The target is a PRC-barrel domain-containing protein.

Target sequence: MVETKVRAADIVGKQIISEETGRKFGMVSNVDFVSESGELLNIIVEQPTKHLGELNLKTDERGKTLIPFSAVKSVGDFVIISENELI

Starting nanobody, numbered sequentially along the chain: DVQLVESGGGLVQPGGSLRLSCAASGFLGSILLLGWFRQAPGKEREFIGAISTKSDFTFYAVSVKGRFTISRDNSKNTLYLQMNSLRPEDTAVYYCAAFKAELDERDDDNLYWGQGTLVTVSS

A model of the two together, with the target as the first chain:
């Protein structure tokens, strides 16, 4: 149950929080995914905070920061990610 | 604005348990998360975990997952940290924190802090 597949509708619009620091990174704007499997590939961030900017993450063609979905640890009222799994 | 007062710290033997409390007062309507940090001597402050002010959604740092539980009592505006299976490396000053709702890039300090309560885990 802990590893239940997360749907895009469960996370869009939620604030993104660091598991390591409790700091806010921004909000989920959208996701991208592998169309064949439906697996989530990246979270697309809006309203990025300075804390997210310090991580030098990749951006999409619009300049929006991408968080790989593999970094997501938990989803509830917030999306919780691990900074240690980013790079 | 928001005031946080921790209590319940003390000396405990390895393998023991301790429950910390944090009394929150003031204007709490803009607070999304209540949480705990700790700072051991000579180390940087470490995030432990937090609970949503709107639900029982909780999350924890890997170092304490499975041993520590965060809960709150809505009627008393009190946050709790239940610590089980304590180890000497859990020795630290424990701080309660309140996380502001707004994503404000110009506000480097988006937390309210308590004064801290000392927990010592030693034989």
């Amino acid at each position: 149950m802990v590893e239940t597949k997360v749907r895009a509708a469960d996370i869009v619009g939620k604030q993104i929080i660091s598991e390591e620091t409790g700091r806010k990174f921004g909000m989920v704007s959208n996701v991208d995914f592998v169309s064949e499997s439906g697996e989530l590939l990246n979270i697309i961030v809006e309203q990025p905070t300075k804390h997210l900017g310090e991580l030098n993450l990749k951006t999409d063609e619009r300049g929006k920061t991408l968080i790989p979905f593999s970094a997501v640890k938990s989803v509830g009222d917030f999306v919780i990610i691990s900074e240690n799994e980013l790079i | 604005d928001v005031q946080l007062v921790e209590s319940g710290g003390g000396l405990v033997q390895p393998g023991g348990s301790l429950r910390l409390s944090c009394a929150a007062s003031g204007f709490l309507g803009s607070i999304l998360l209540l949480g705990w940090f700790r700072q051991a001597p000579g180390k940087e402050r470490e995030f432990i975990g937090a609970i949503s002010t709107k639900s029982d959604f909780t999350f924890y740092a890997v170092s304490v997952k499975g041993r520590f539980t965060i809960s709150r009592d809505n009627s008393k505006n009190t946050l709790y940290l239940q610590m089980n299976s304590l180890r000497p490396e859990d020795t630290a000053v424990y701080y309660c924190a309140a996380f502001k709702a707004e994503l404000d890039e110009r506000d480097d300090d988006n937390l309210y802090w308590g004064q801290g309560t000392l927990v010592t885990v030693s034989s």

All structures and effects on binding described here are computed predictions, not measurements.

The first trial, F59Y, adds a hydroxyl to the binder's Phe59, a CDR2 residue that rests against Ile17 and Ile80 on the target's strands. In the model, the swap appears to leave the binder worse at binding, and the starting design remains the parent, the best design so far. The variant has no reliable bound structure. A likely reason is that the hydroxyl must shed water to approach isoleucine side chains, which offer no hydrogen bond in return.

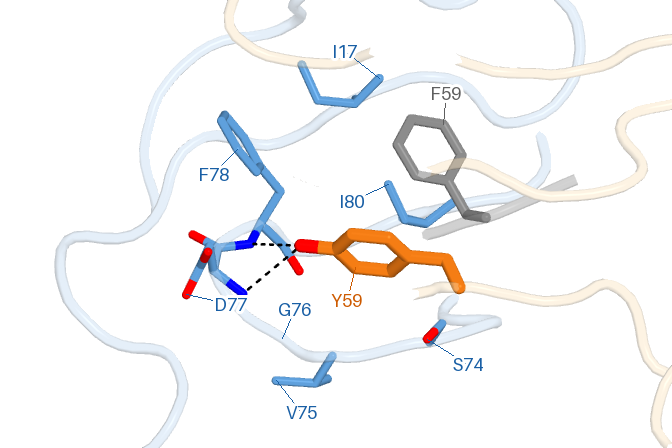
F59Y, with the old side chain in gray, the new one in orange and target residues, including Ile17 and Ile80, in blue. These views use one predicted model apiece and draw its polar contacts as dashes; the text follows the consensus of the predictions, so the two can differ.

S55K replaces Ser55 of CDR2, which hydrogen-bonds to Asp77 in a target loop. The variant is predicted to bind worse than the parent and is set aside. Lys55 cannot be placed with confidence. Although its charge complements aspartate, the long side chain probably fits poorly where the two loops come close together.

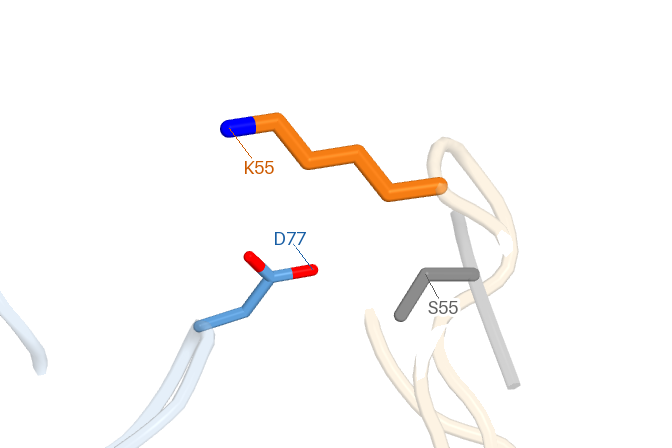
S55K beside target Asp77.

F57L alters CDR2's Phe57, whose ring lies across target Val75, Gly76, Asp77, Phe78 and Ile80. Once this swap is in the sequence, affinity is expected to be lower, so the parent stands. The variant's contacts are uncertain. Leucine is still hydrophobic, which suggests that this patch needs the broad, flat surface of a ring as well as nonpolar character.

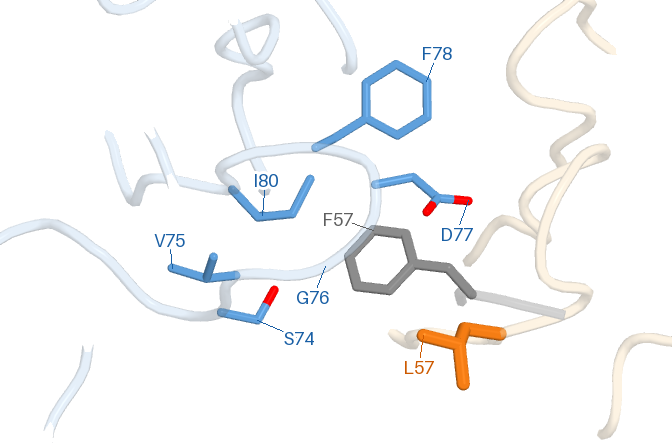
F57L with target Val75, Gly76, Asp77, Phe78 and Ile80.

In CDR3, L103H replaces a leucine that touches target Gln15, Lys24, Gly26 and Met27. Following the swap, the binder is predicted to hold the target less tightly, and Leu103 stays. No dependable arrangement emerges for His103. Its compact, polar ring may give up leucine's nonpolar contact without reaching a compensating hydrogen-bond partner.

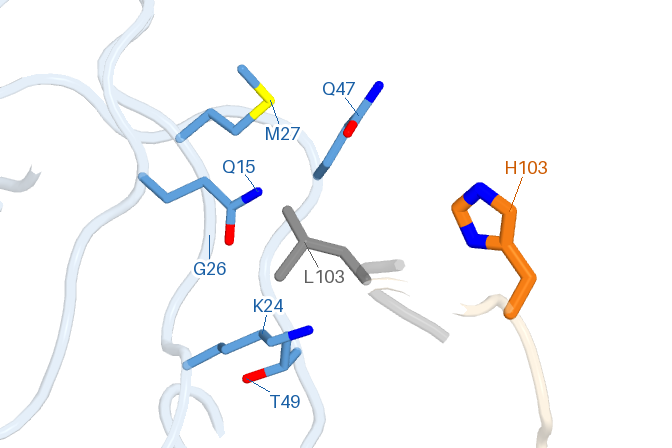
L103H, overlaid on the parent's pose, with target Gln15, Lys24, Gly26 and Met27.

F57R puts arginine in place of the CDR2 ring that covers the target's Val75 to Phe78 stretch and Ile80. Judged against the parent, the computed effect on binding is a reduction, and the swap is dropped. The model does not settle on a bound structure. Arginine could in principle pair with target Asp77, but the cost of bringing a charge onto the surrounding nonpolar surface probably outweighs that attraction.

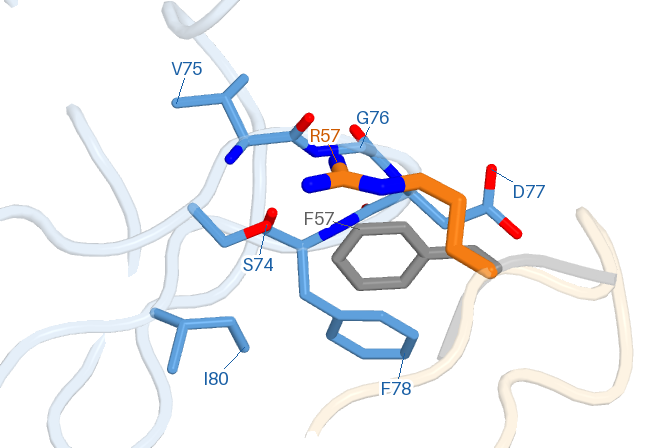
F57R, overlaid on the parent's pose, with target Val75, Asp77, Phe78 and Ile80.

F57K substitutes lysine for the same phenylalanine, over the same target patch. Modelling suggests that the binder loses affinity, so Phe57 is retained. Where Lys57 would sit is unresolved. A flexible chain with a charged tip is presumably a poor replacement for a rigid aromatic face next to target Phe78 and Ile80.

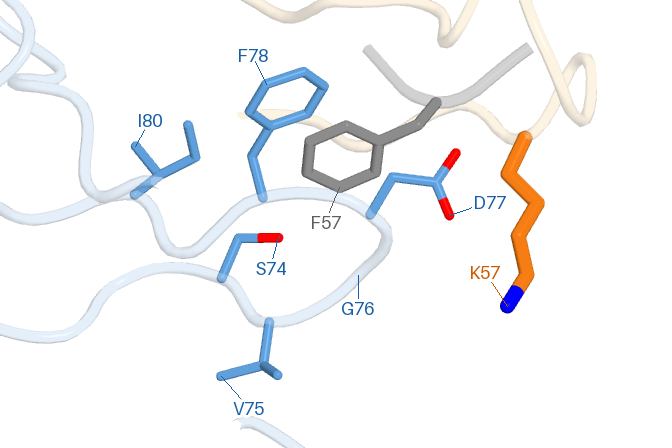
F57K with target Val75, Asp77, Phe78 and Ile80.

F99M changes Phe99 of CDR3, which leans on Gly22 in a target loop. In the model, this swap appears to make the binder better at binding the target, and the variant becomes the parent. Met99 contacts target Ile17 instead, and binder Asp108 gains a backbone hydrogen bond with target His51. Binder Phe57 loses contact with target Asp77, and binder Lys100 loses its backbone hydrogen bond to target Lys24. The slimmer, more flexible methionine may fit the available space better and let CDR3 resettle.

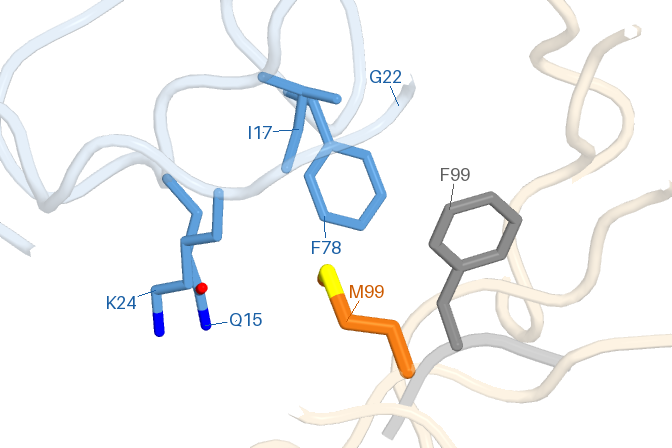
F99M with target Ile17, Gly22 and Lys24.

F59Y is next tried in the Met99 parent, where the binder's Phe59 still sits against target Ile17 and Ile80. This variant is predicted to bind far worse and is not kept. Again, no trustworthy complex results. Because the penalty appears in both backgrounds, it probably reflects a local mismatch between the added hydroxyl and a close-fitting hydrophobic site.

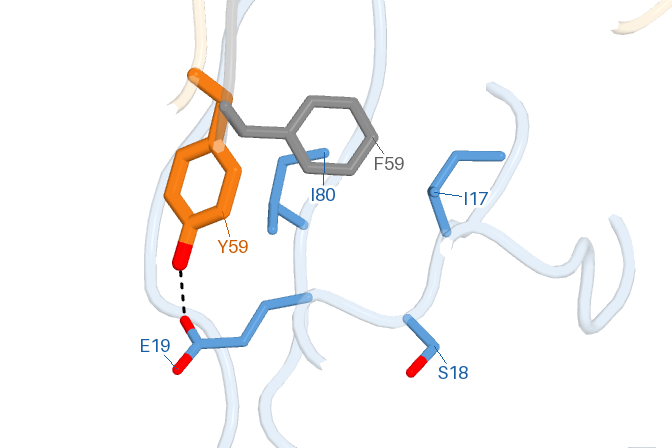
F59Y with target Ile17, Ser18, Glu19 and Ile80.

L103Y replaces the CDR3 leucine, which in the current parent touches target Lys24 and Thr49. With tyrosine in the sequence, predicted affinity is higher, and the swap is carried forward. Tyr103 keeps the Thr49 contact and hydrogen-bonds to the backbone of target Lys50. Binder Asp107 and Asp108 gain backbone hydrogen bonds with that lysine, while Asp108 gives up its packing and salt bridge there and its bond to target His51. Binder Phe57 also regains contact with target Asp77. Tyrosine plausibly offers what histidine could not: a larger packing surface and a polar group that reaches the target's main chain.

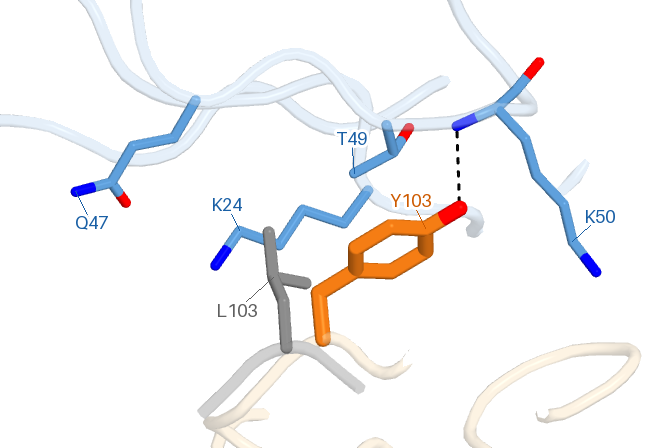
L103Y with target Lys24, Gln47, Thr49 and Lys50.

D108S removes the charge from CDR3's Asp108, now linked to target Lys50 by a backbone hydrogen bond. After this swap, the binder is expected to bind about as tightly as the F99M+L103Y parent, which stays in place. Ser108 makes the same bond, although binder Phe57 no longer touches target Asp77. With the salt bridge already absent in the parent, the carboxylate seems to contribute little.

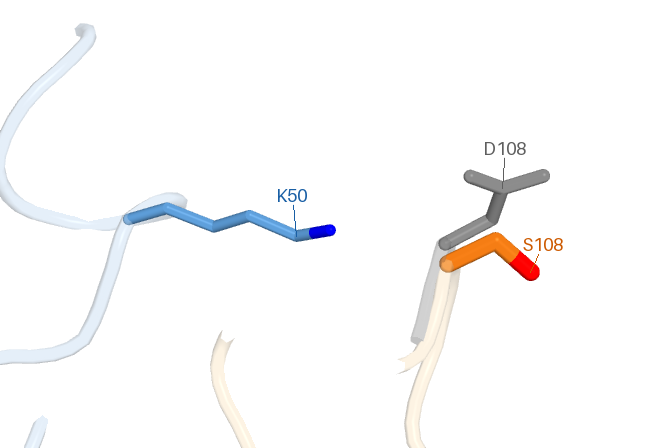
D108S beside target Lys50.

L33W enlarges Leu33 of CDR1, which contacts target Ile17 and Phe78. Relative to the parent, the modelled effect on binding is an improvement, and Trp33 joins Met99 and Tyr103 in the new parent. The tryptophan lies against target Gly22 and Phe78 and hydrogen-bonds to the Gly22 backbone. Binder Ser52 and Phe59 now also touch target Phe78, and binder Leu32 reaches target Lys24. Some contacts lapse: binder Phe37 with target Arg23, binder Met99 with target Ile17, and the bond from binder Asp108 to target Lys50. The indole likely helps by filling more space around the target's Phe78 while its NH satisfies a backbone carbonyl.

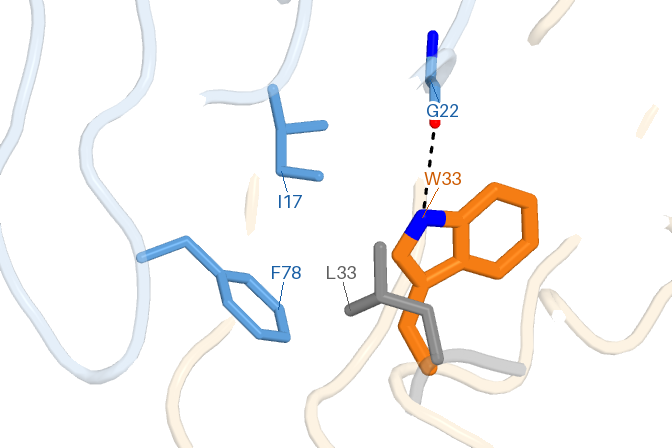
L33W with target Ile17, Gly22 and Phe78.

S52V changes Ser52 of CDR2, which hydrogen-bonds to target Asp77 and nestles against both Asp77 and Phe78. Modelling suggests a large loss of affinity, and the parent is unchanged. The variant cannot be positioned reliably on the target. Valine has no hydroxyl to offer the aspartate, and its branched side chain may also crowd this closely packed spot.

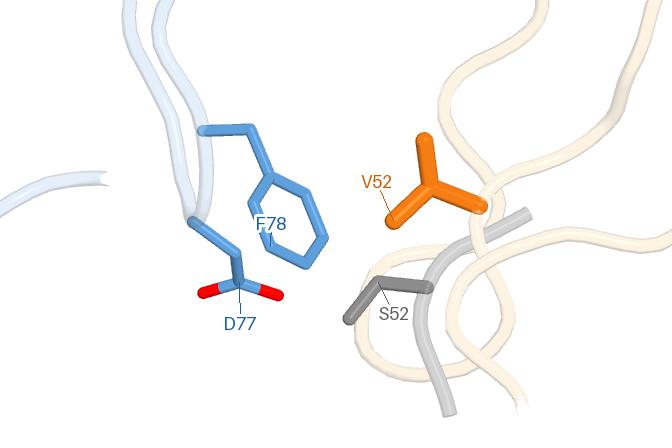
S52V with target Asp77 and Phe78.

F59P introduces proline at CDR2's Phe59, which now contacts target Ile17, Phe78 and Ile80. In the model, the swap appears to leave the binder far worse at binding, and it is discarded. No credible contacts can be assigned to Pro59. Proline removes the aromatic ring and a backbone NH, so it probably both vacates the hydrophobic site and distorts the binder's local structure.

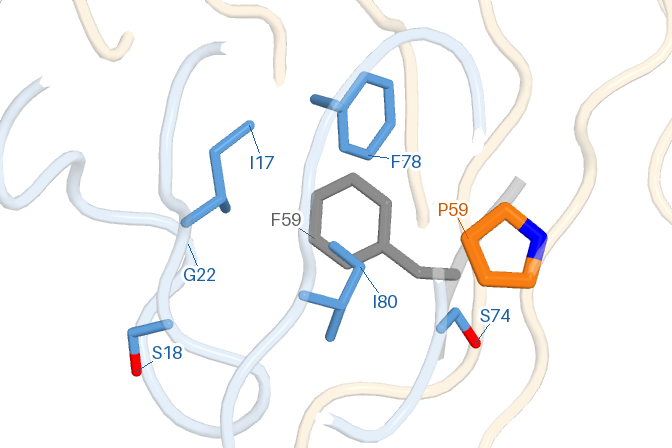
F59P with target Ile17, Phe78 and Ile80.

A101E places an acidic side chain on CDR3's Ala101, which has a backbone hydrogen bond with target Lys24. The variant is predicted to bind about as well as the parent, so alanine is kept. Glu101 preserves the bond but forms no salt bridge with the lysine. An interaction made through the main chain is presumably insensitive to this change of side chain.

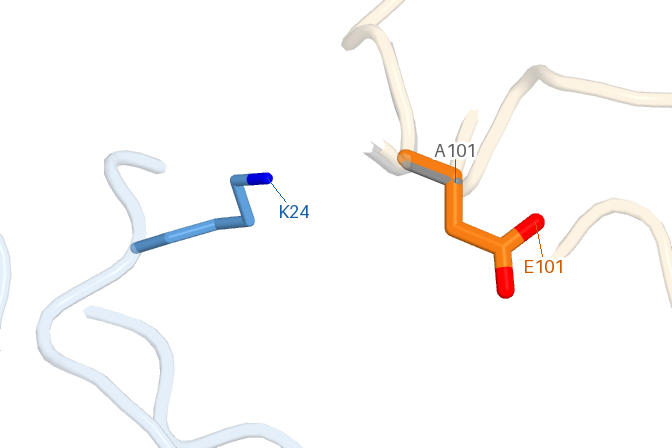
A101E beside target Lys24.

L32M alters Leu32 of CDR1, which touches target Gln15, Lys24 and Phe78. Once methionine is in place, computed affinity is essentially unchanged, and the swap is not adopted. Met32 meets the same target residues, suggesting that these similarly sized nonpolar side chains are interchangeable here.

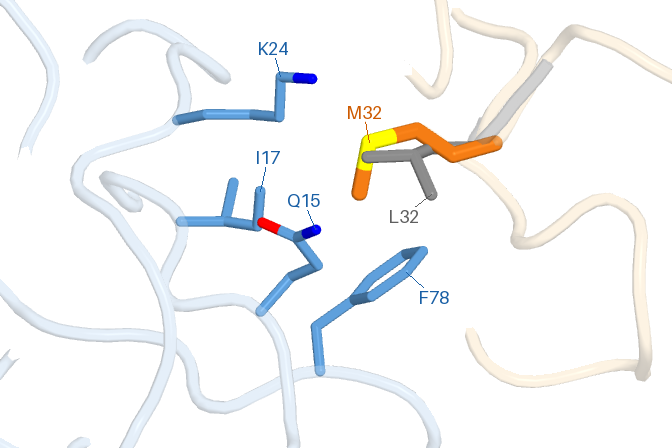
L32M with target Gln15, Ile17, Lys24 and Phe78.

L32A shortens the same leucine, next to target Gln15, Lys24 and Phe78, to a methyl group. Following the swap, the binder is predicted to bind about as tightly as the parent, which is retained. Ala32 reaches only Phe78, and binder Lys100 and Ala101 lose their backbone hydrogen bonds to target Lys24. Meanwhile, binder Met99 recovers its contact with target Ile17, and binder Asp108 its backbone bond with target Lys50. These shifts may offset one another, or the lost contacts may matter little.

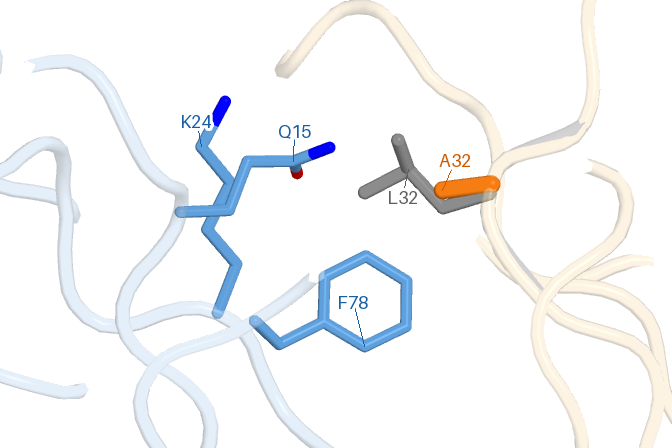
L32A with target Gln15, Lys24 and Phe78.

S55G removes the side chain of CDR2's Ser55, a hydrogen-bond partner of target Asp77. Judged against the parent, the predicted effect is neutral, and serine stays. Gly55 bonds to Asp77 through its backbone. The hydroxyl therefore seems dispensable, which suggests that the earlier S55K penalty comes from accommodating lysine rather than from losing serine.

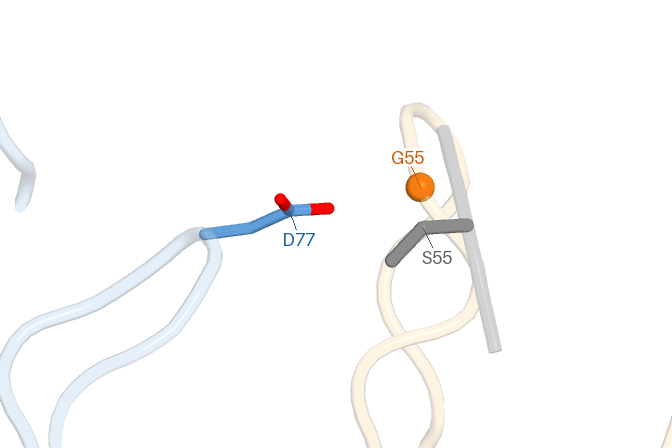
S55G beside target Asp77.

The best design overall is L33W+F99M+L103Y. It is predicted to bind far better than the starting nanobody, and its interface is modelled with confidence.

Final sequence: DVQLVESGGGLVQPGGSLRLSCAASGFLGSILWLGWFRQAPGKEREFIGAISTKSDFTFYAVSVKGRFTISRDNSKNTLYLQMNSLRPEDTAVYYCAAMKAEYDERDDDNLYWGQGTLVTVSS

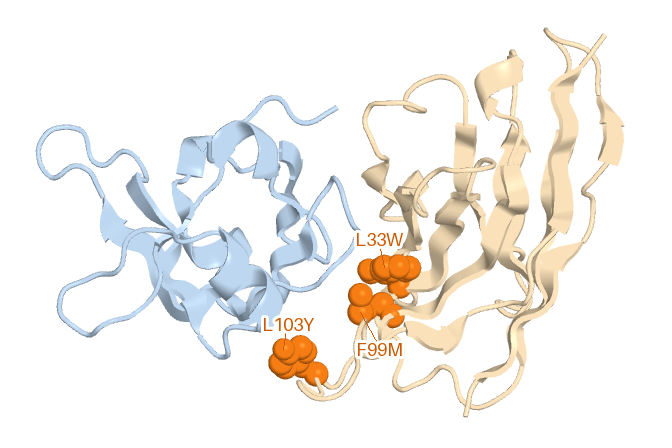
The final complex, with the target in pale blue, the binder in pale orange and the side chains that differ from the start as orange spheres.

The predictions favor a binder that covers the target's hydrophobic patch of Ile17, Phe78 and Ile80 with aromatic side chains. Phenylalanine is preferred over every alternative tried at binder positions 57 and 59, and tryptophan at 33 extends the cluster while bonding to the backbone of target Gly22. Beside this patch, target Asp77 is best met by small hydrogen-bonding residues: serine at binder position 52, and serine or glycine at 55.

In CDR3, the predictions favor flexible methionine at 99, which ends up against target Lys24, and tyrosine at 103, which reaches target Thr49 and the Lys50 backbone. Binder positions 32, 101 and 108 tolerate the swaps tried. In the framework, Phe47 covers the target's Glu19 to Gly22 loop and Lys65 forms a salt bridge with target Glu19, but no trial tests their importance.

The swaps to avoid, according to the predictions, are tyrosine or proline at binder position 59, leucine or a positive charge at 57, valine at 52, lysine at 55 and histidine at 103. Placing an opposite charge near target Asp77 or Lys24 brings no computed gain in these trials. This surface appears instead to reward close nonpolar fit, supported by side chains that hydrogen-bond to its backbone.